# Reading a nanobody interface, one substitution at a time

The starting design is a nanobody (VHH) of 115 residues, and the model finds no reliable way to seat it on its target, a single-stranded DNA-binding protein from Leuconostoc (possibly just one domain of it). Nothing here has been measured: every structure and outcome comes from structure prediction.

Target sequence: MNQVQLIGRLTRDVDLRYTQSGKAVATFTLAIDRPFRRDGDERVADFIPVVMWGKTAENITALTLKGHRIAIIGSLQSRSYVDKNDTKHYVIEVNGNEFELLENKKTTPQNETELGLTEDNLPY

Starting nanobody: QVQLQESGGGLVQAGGSLRLSCAVSGIDDDDYGNYWYRQAPGKQRELVAIIKVNGRTIYADSAKGRFTISRDNTKNTVYLQMDNLKPEDTAVYYCNASSRYDDYWGQGTQVTVSS

A model of the two together, with the target as the first chain:
């Protein structure tokens, strides 16, 4: 069984690309605060890379902004690549199947202004 | 009831321009992405453009530099300005409003570019 459920904030806008075959791929990183902090401890976050494919990748790109709190349902994947110096790297990332925006969005620009959220004002 | 209605398609000479409109009704909030897709005969439907909630736009490589998506929130209308049209742009163009739960499509408007 391989299942991951995440709630965190986008560190940047989702990066949307298309493969040569035309398949959409979205990549992004979630900042996930650790729940247990002691007095005097700094706030610690885990930064989890996520990839999504197809229409869902297009949808998360269109519906979300840097700093939005989102939920992801997916699975862990490992992959490897070789960099320009012929060094092999192993990475673990989340293959996201579903997402949910956990912000209460309204239709007006005033909601963004009232909340003080812009790309420049995000917590990360 | 949600309705998406495209208009502005037609026949145009290569190098010409068209402006497509998509009137959106029955959606009460802005939790939907706004998209243009196209489908040529015998091919898969493909993305043309996205307009994000913050107004930023994303284009397929085939559309970059020639097509412009925009939105008029006072008219609940999404536009696709298509310039320097080529015969390979011939397709049925669909507007789409989608969220995690809902996926609404227009009926499509034909664009035909003659060489």
């Amino acid at each position: 069984m391989n299942q991951v459920q995440l709630i965190g904030r986008l560190t940047r806008d989702v990066d949307l690309r298309y493969t040569q075959s035309g398949k959409a791929v979205a990549t992004f990183t979630l900042a996930i605060d650790r729940p247990f902090r002691r007095d005097g401890d700094e706030r610690v976050a885990d930064f989890i890379p996520v990839v999504m494919w197809g229409k869902t990748a297009e949808n998360i790109t269109a519906l979300t902004l840097k700093g939005h709190r989102i939920a992801i349902i997916g699975s862990l994947q490992s992959r490897s690549y070789v960099d320009k110096n012929d060094t092999k790297h192993y990475v673990i990332e989340v293959n996201g199947n579903e997402f949910e925006l956990l912000e209460n969005k309204k239709t007006t620009p005033q909601n963004e202004t009232e909340l003080g959220l812009t790309e420049d004002n995000l917590p990360y | 009831q949600v309705q998406l209605q495209e208009s502005g398609g037609g026949l145009v000479q290569a190098g010409g321009s068209l402006r497509l409109s998509c009137a959106v009704s029955g959606i009460d909030d802005d939790d939907y992405g706004n998209y243009w897709y196209r489908q040529a005969p015998g091919k898969q439907r493909e993305l043309v453009a996205i307009i994000k909630v913050n107004g930023r736009t994303i284009y397929a490589d085939s559309a970059k530099g020639r097509f412009t998506i925009s939105r008029d929130n006072t008219k609940n209308t999404v536009y696709l300005q298509m310039d320097n049209l080529k015969p390979e742009d011939t397709a049925v163009y669909y507007c789409n409003a989608s969220s995690r739960y809902d996926d609404y499509w227009g009926q499509g408007t034909q664009v035909t570019v003659s060489s």

Residues are numbered sequentially along each chain, not by an antibody scheme. Each design makes one substitution in the running best and is compared with it.

## p.Ser98Val

With p.Ser98Val, in the binder's CDR3 loop, predicted affinity stays about level. A small hydroxyl side chain becomes a branched hydrophobic one, but neither version docks convincingly, so there are no trustworthy contacts to compare. The starting design remains the running best.

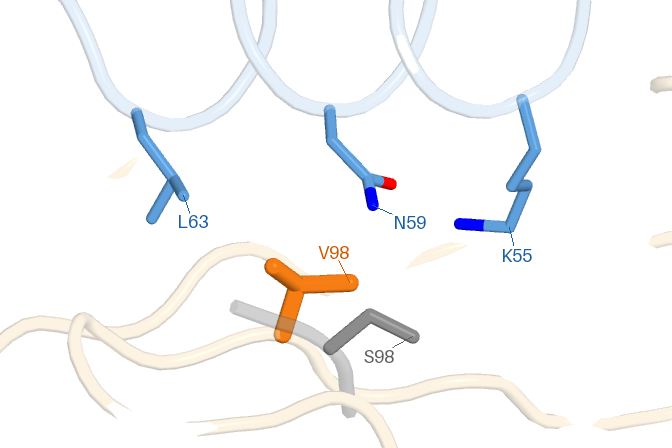
Close-up of p.Ser98Val with target Lys55, Asn59 and Leu63, showing the old side chain in gray, the new one in orange and target residues in blue. Dashes in these pictures mark polar contacts in a single prediction; the discussion ignores those that don't recur across predictions.

## p.Ser98Ala

The smaller substitution p.Ser98Ala is likewise expected to make little difference. Removing the hydroxyl leaves the binder's placement uncertain, so neither replacement tells us what this position needs in a settled complex. Ser98 stays.

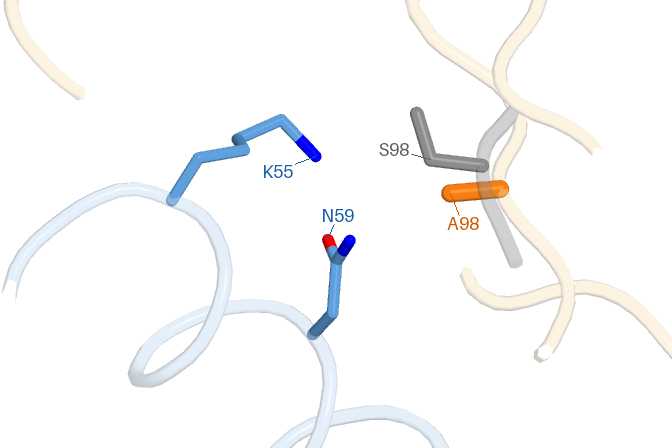
Close-up of p.Ser98Ala with target Lys55 and Asn59.

## p.Asn54Asp

In CDR2, p.Asn54Asp is predicted to boost binding greatly. The binder now has a credible pose, with its Asp54 resting against target Leu65. Aspartate is nearly the same shape as asparagine but negatively charged, and touching a leucine does not explain why that should matter so much. This design becomes the running best.

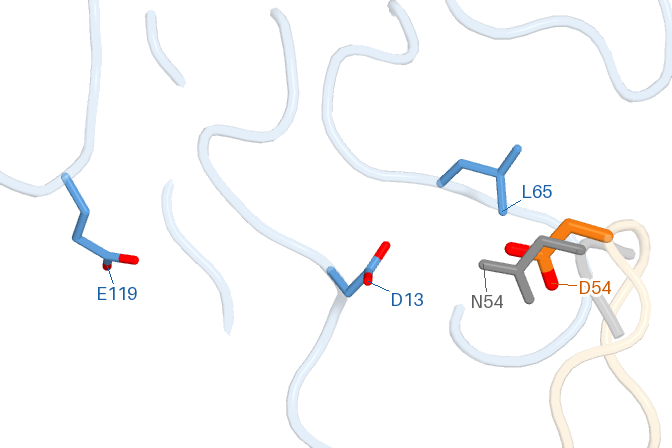
Close-up of p.Asn54Asp with target Asp13, Leu65 and Glu119.

## p.Arg100Leu

Predicted affinity hardly moves with p.Arg100Leu in CDR3. The binder's arginine lies against target Phe99 and Glu100, hydrogen-bonding to the backbone of the first and forming a salt bridge with the second. Leucine keeps the packing and loses the polar links, which suggests that they add little on balance. Arg100 is retained.

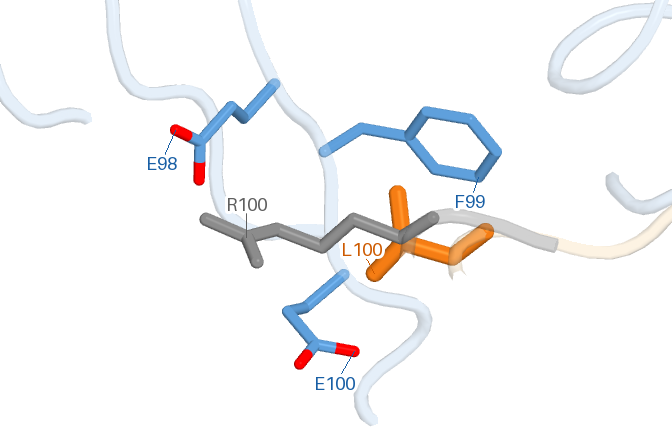
Close-up of p.Arg100Leu with target Glu98, Phe99 and Glu100.

## p.Arg56Gly

Another CDR2 substitution, p.Arg56Gly, is expected neither to help nor to hurt appreciably. The arginine's salt bridge to target Asp13 disappears, glycine makes no lasting contact, and binder Val53 loses touch with target Leu65. Exposed salt bridges often contribute little because water competes for both charges, which may be the case here. The running best is unchanged.

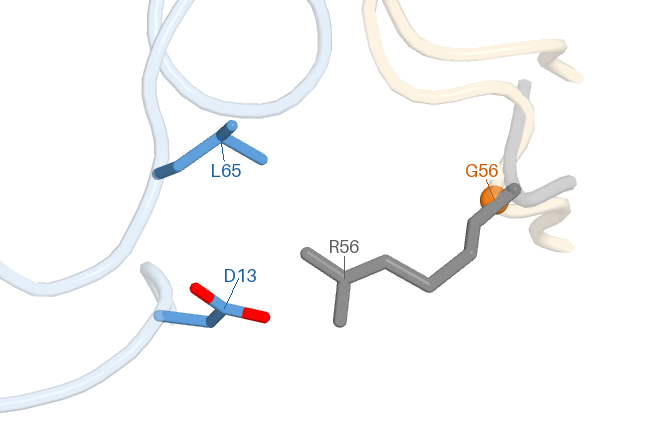
Close-up of p.Arg56Gly with target Asp13 and Leu65.

## p.Gly33Ala

Predicted affinity rises with p.Gly33Ala in CDR1. Glycine only grazes target Ala62 and Leu63, whereas alanine sits against Ala62, in a helix. The added methyl plausibly fills a small gap, and it may also stiffen the loop. The gain comes even though binder Val53 stops packing against target Leu65, and binder Arg100 against target Glu100. Ala33 joins Asp54 in the running best.

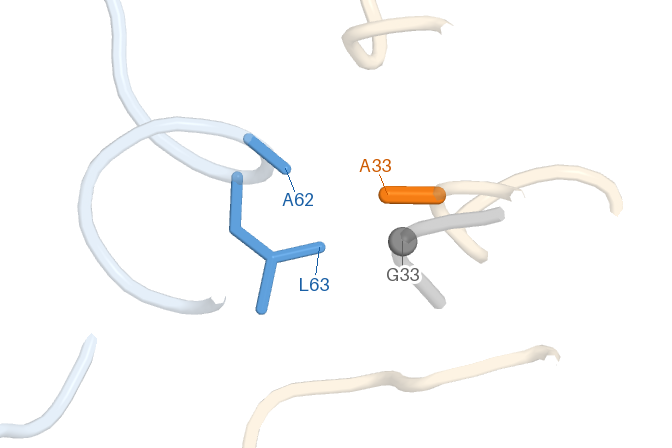
Close-up of p.Gly33Ala with target Ala62 and Leu63.

## p.Asp30Asn

The CDR1 substitution p.Asp30Asn leaves predicted binding much as it is. Aspartate lies against target Lys106, while asparagine only brushes it. Although an acid beside a lysine looks attractive, neither the charge nor the closer contact seems to count for much. Asp30 stays.

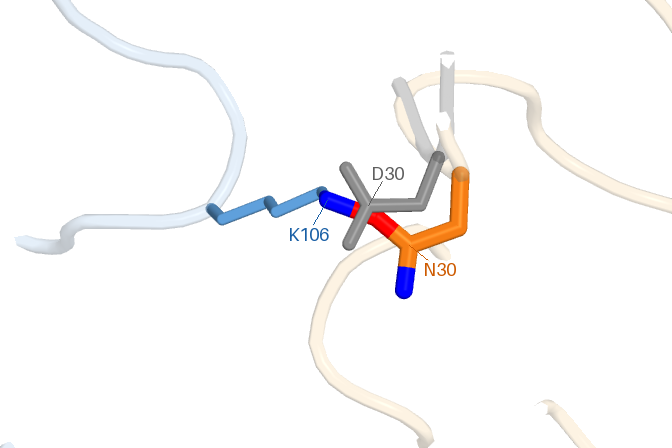
Close-up of p.Asp30Asn with target Lys106, the old binder laid onto the new pose.

## p.Val53Glu

Back in CDR2, p.Val53Glu is expected to hurt badly. Valine packs against target Leu63 and Lys105, and its backbone hydrogen-bonds to that of target Ala62. Glutamate loses this hold and merely skims Ala62 and Leu63. A long, charged side chain probably fits poorly against this nonpolar patch. A new hydrogen bond from binder Lys52 to the backbone of target Thr64 does not compensate, and Val53 is kept.

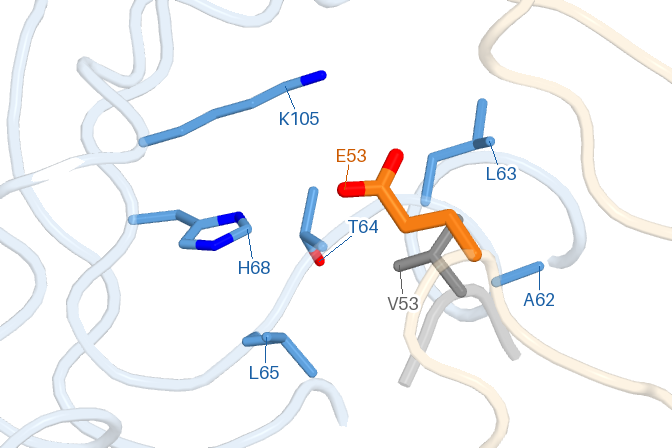
Close-up of p.Val53Glu with target Ala62, Leu63, Thr64, Leu65, His68 and Lys105.

## p.Tyr32Phe

Little changes in predicted affinity with p.Tyr32Phe in CDR1. Tyrosine has no persistent contact with the target, and phenylalanine only just reaches target Leu63, while binder Tyr35 gains packing against target Asn59. The hydroxyl at position 32 appears dispensable, but its removal brings no clear benefit and is not carried forward.

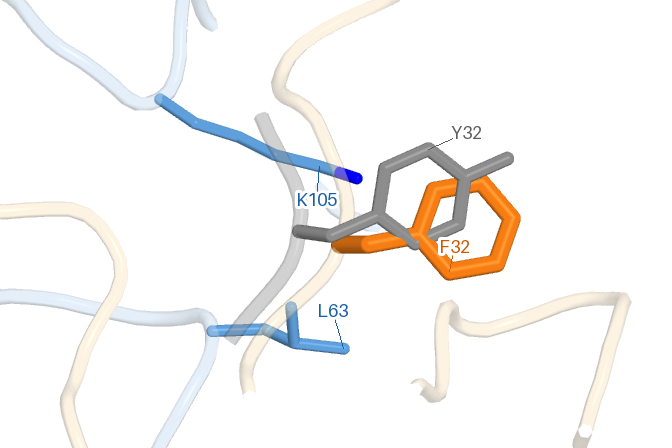
Close-up of p.Tyr32Phe with target Leu63 and Lys105.

## p.Asp54Asn

Predicted affinity falls steeply with p.Asp54Asn, which restores the original CDR2 residue. Both side chains rest on target Leu65, and binder Arg100 even regains its packing against target Glu100, so the contacts do not account for the drop. Still, the exchange has now favored aspartate in both directions, pointing to a role for its charge or hydrogen-bonding pattern. Asp54 remains.

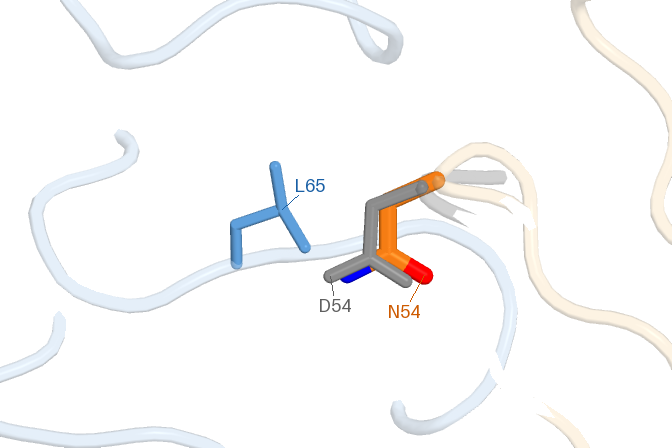
Close-up of p.Asp54Asn with target Leu65.

## p.Val53Ala

Shortening a CDR2 side chain through p.Val53Ala is predicted to diminish binding severely. Alanine makes only glancing contact with target Ala62. Valine's backbone hydrogen bond and its packing against target Leu63 and Lys105 are gone, though binder Arg100 again packs against target Glu100.

Since glutamate and alanine both fare poorly, unwanted charge cannot be the whole story. Valine's branched, nonpolar bulk probably holds the backbone where it can bond. It stays in the running best.

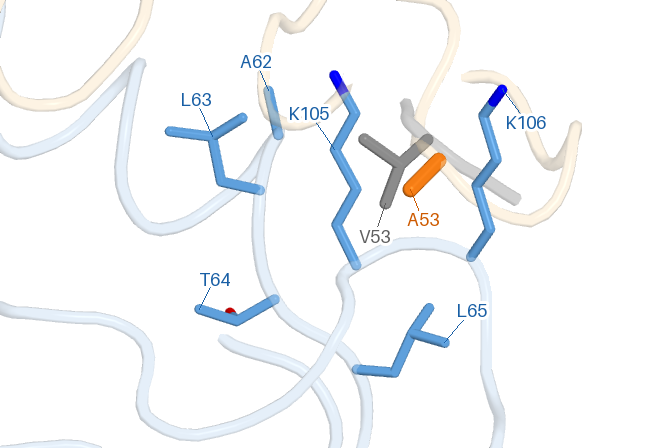
Close-up of p.Val53Ala with target Ala62, Leu63, Thr64, Leu65, Lys105 and Lys106.

## p.Asp103Glu

In CDR3, p.Asp103Glu is predicted to be roughly neutral. Aspartate forms a salt bridge with target Lys55; glutamate, one methylene longer, touches the lysine without that bridge. The exact pairing thus seems unimportant, although both residues are acidic and the need for charge goes untested. Asp103 is retained.

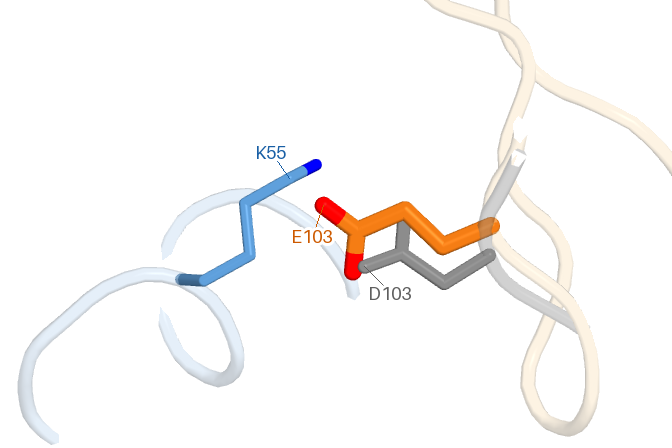
Close-up of p.Asp103Glu with target Lys55.

## p.Asp29Asn

The substitution p.Asp29Asn, in CDR1, is expected to hurt. Neither residue holds a contact with the target, so the effect is presumably indirect, through loop shape or overall charge. Elsewhere, binder Tyr35 and Tyr37 lose their packing against target Ala62 and Lys55, respectively. Tyr35 gains a hydrogen bond to the backbone of target Glu58, and binder Arg100 packs against target Glu100, apparently without making up the loss. Asp29 stays.

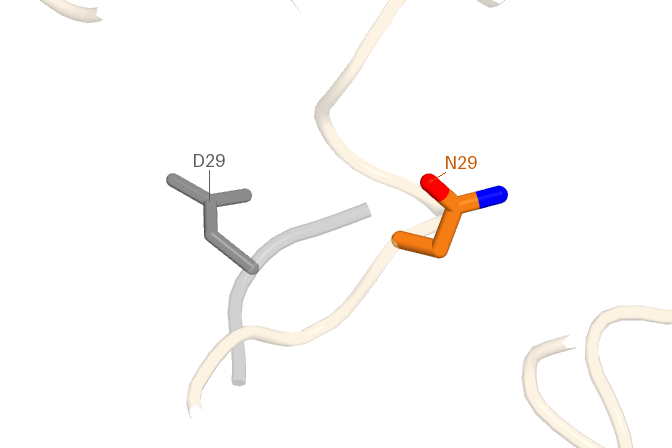
Close-up of p.Asp29Asn, the old binder laid onto the new pose, with no target residue near enough to be drawn.

## p.Lys52Ser

Predicted affinity falls with p.Lys52Ser in CDR2. Lysine packs against target Ala62 and forms a salt bridge with target Asp13; serine keeps only the packing. Binder Arg56 also leaves Asp13, hydrogen-bonding instead to the backbone of target Thr61 and Thr64. Removing Arg56 was tolerated earlier, so the cost may come from leaving Asp13 with neither basic partner. The running best keeps Lys52.

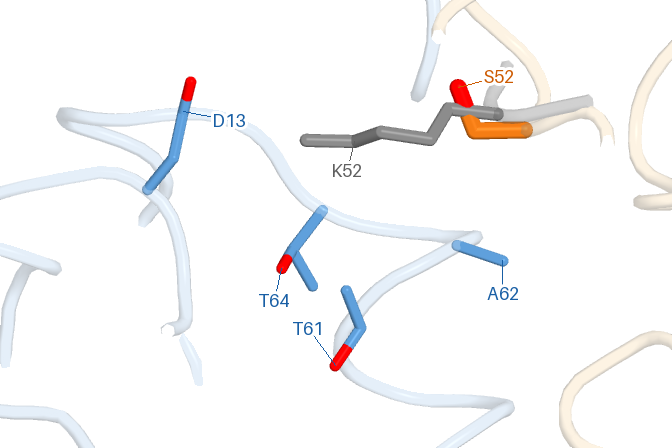
Close-up of p.Lys52Ser with target Asp13, Thr61, Ala62 and Thr64.

## p.Tyr35Trp

With p.Tyr35Trp in CDR1, predicted affinity falls sharply. Tyrosine lies against target Glu58 and Ala62 and hydrogen-bonds to target Asn59. Tryptophan spreads further along this helix, touching Lys55 too, but loses the hydrogen bond. Binder Ser98 also loses its bond to Lys55, while binder Val53 regains target Leu65. The larger ring probably disturbs a close polar fit, so broader contact need not mean a better interface. Tyr35 is kept.

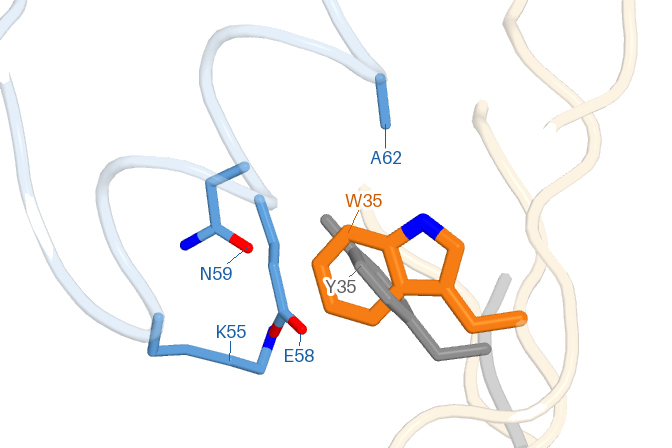
Close-up of p.Tyr35Trp with target Lys55, Glu58, Asn59 and Ala62.

## p.Asp31Tyr

The CDR1 substitution p.Asp31Tyr is predicted to boost binding substantially. Aspartate rests on target Lys105 and forms a salt bridge with it. Tyrosine instead packs against target Leu63, Leu101 and Lys106 and hydrogen-bonds to the backbone of Leu63. Covering nonpolar surface while satisfying a backbone group is plausibly worth more than the ion pair.

In addition, binder Asp30 gains a hydrogen bond involving backbone with target Lys106, and binder Arg100 bonds to the backbone of target Glu103. Binder Ser98 loses its bond to target Lys55, evidently an affordable loss. This design becomes the running best.

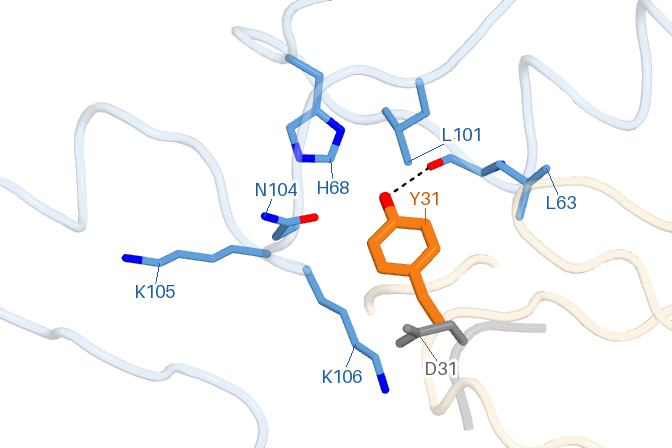
Close-up of p.Asp31Tyr with target Leu63, His68, Leu101, Asn104, Lys105 and Lys106.

## The final design

The best design overall carries p.Asn54Asp, p.Gly33Ala and p.Asp31Tyr. Its predicted binding is far better than that of the starting design, and its interface is modelled with confidence.

Final nanobody: QVQLQESGGGLVQAGGSLRLSCAVSGIDDDYYANYWYRQAPGKQRELVAIIKVDGRTIYADSAKGRFTISRDNTKNTVYLQMDNLKPEDTAVYYCNASSRYDDYWGQGTQVTVSS

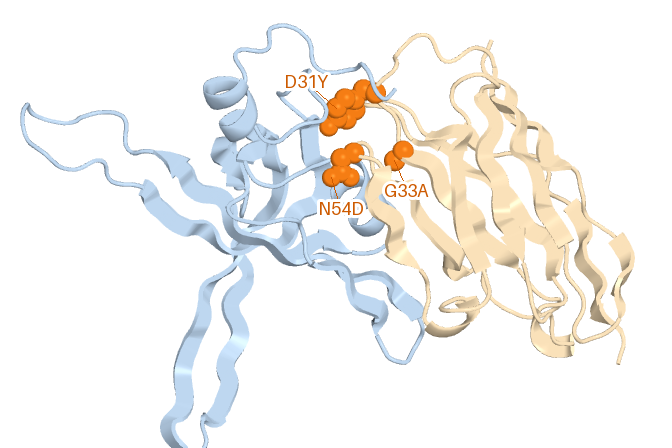
The whole final complex, with the target in pale blue, the binder in pale orange and the side chains that differ from the start as orange spheres.

## What this target wants from a binder

The predictions favor a close fit along the target's helical stretch from Lys55 to Leu63, extending to Leu65 and Leu101. On the binder, they favor a tyrosine at 31 to cover Leu63 and Leu101, an alanine at 33 against Ala62, and a tyrosine at 35 to hydrogen-bond with Asn59. In CDR2 they favor valine at 53, supporting the backbone bond to Ala62, and aspartate at 54 beside Leu65. Lysine is preferred to serine at 52, although in the final model Lys52 only packs against Ala62 and Arg56 supplies the bridge to Asp13.

Binder Tyr37, Asn96 and Trp105 also meet target Lys55, while binder Leu47 and Ile50 touch target Tyr18 and Ala62, respectively. These positions were never varied, so their importance is unknown. Binder positions 30, 32, 56, 100 and 103 tolerate the substitutions tried.

The predictions argue against alanine or glutamate at binder position 53, tryptophan at 35, and asparagine in place of aspartate at 54 or 29. Overall, they favor well-fitted packing supported by hydrogen bonds, with individual salt bridges often proving expendable.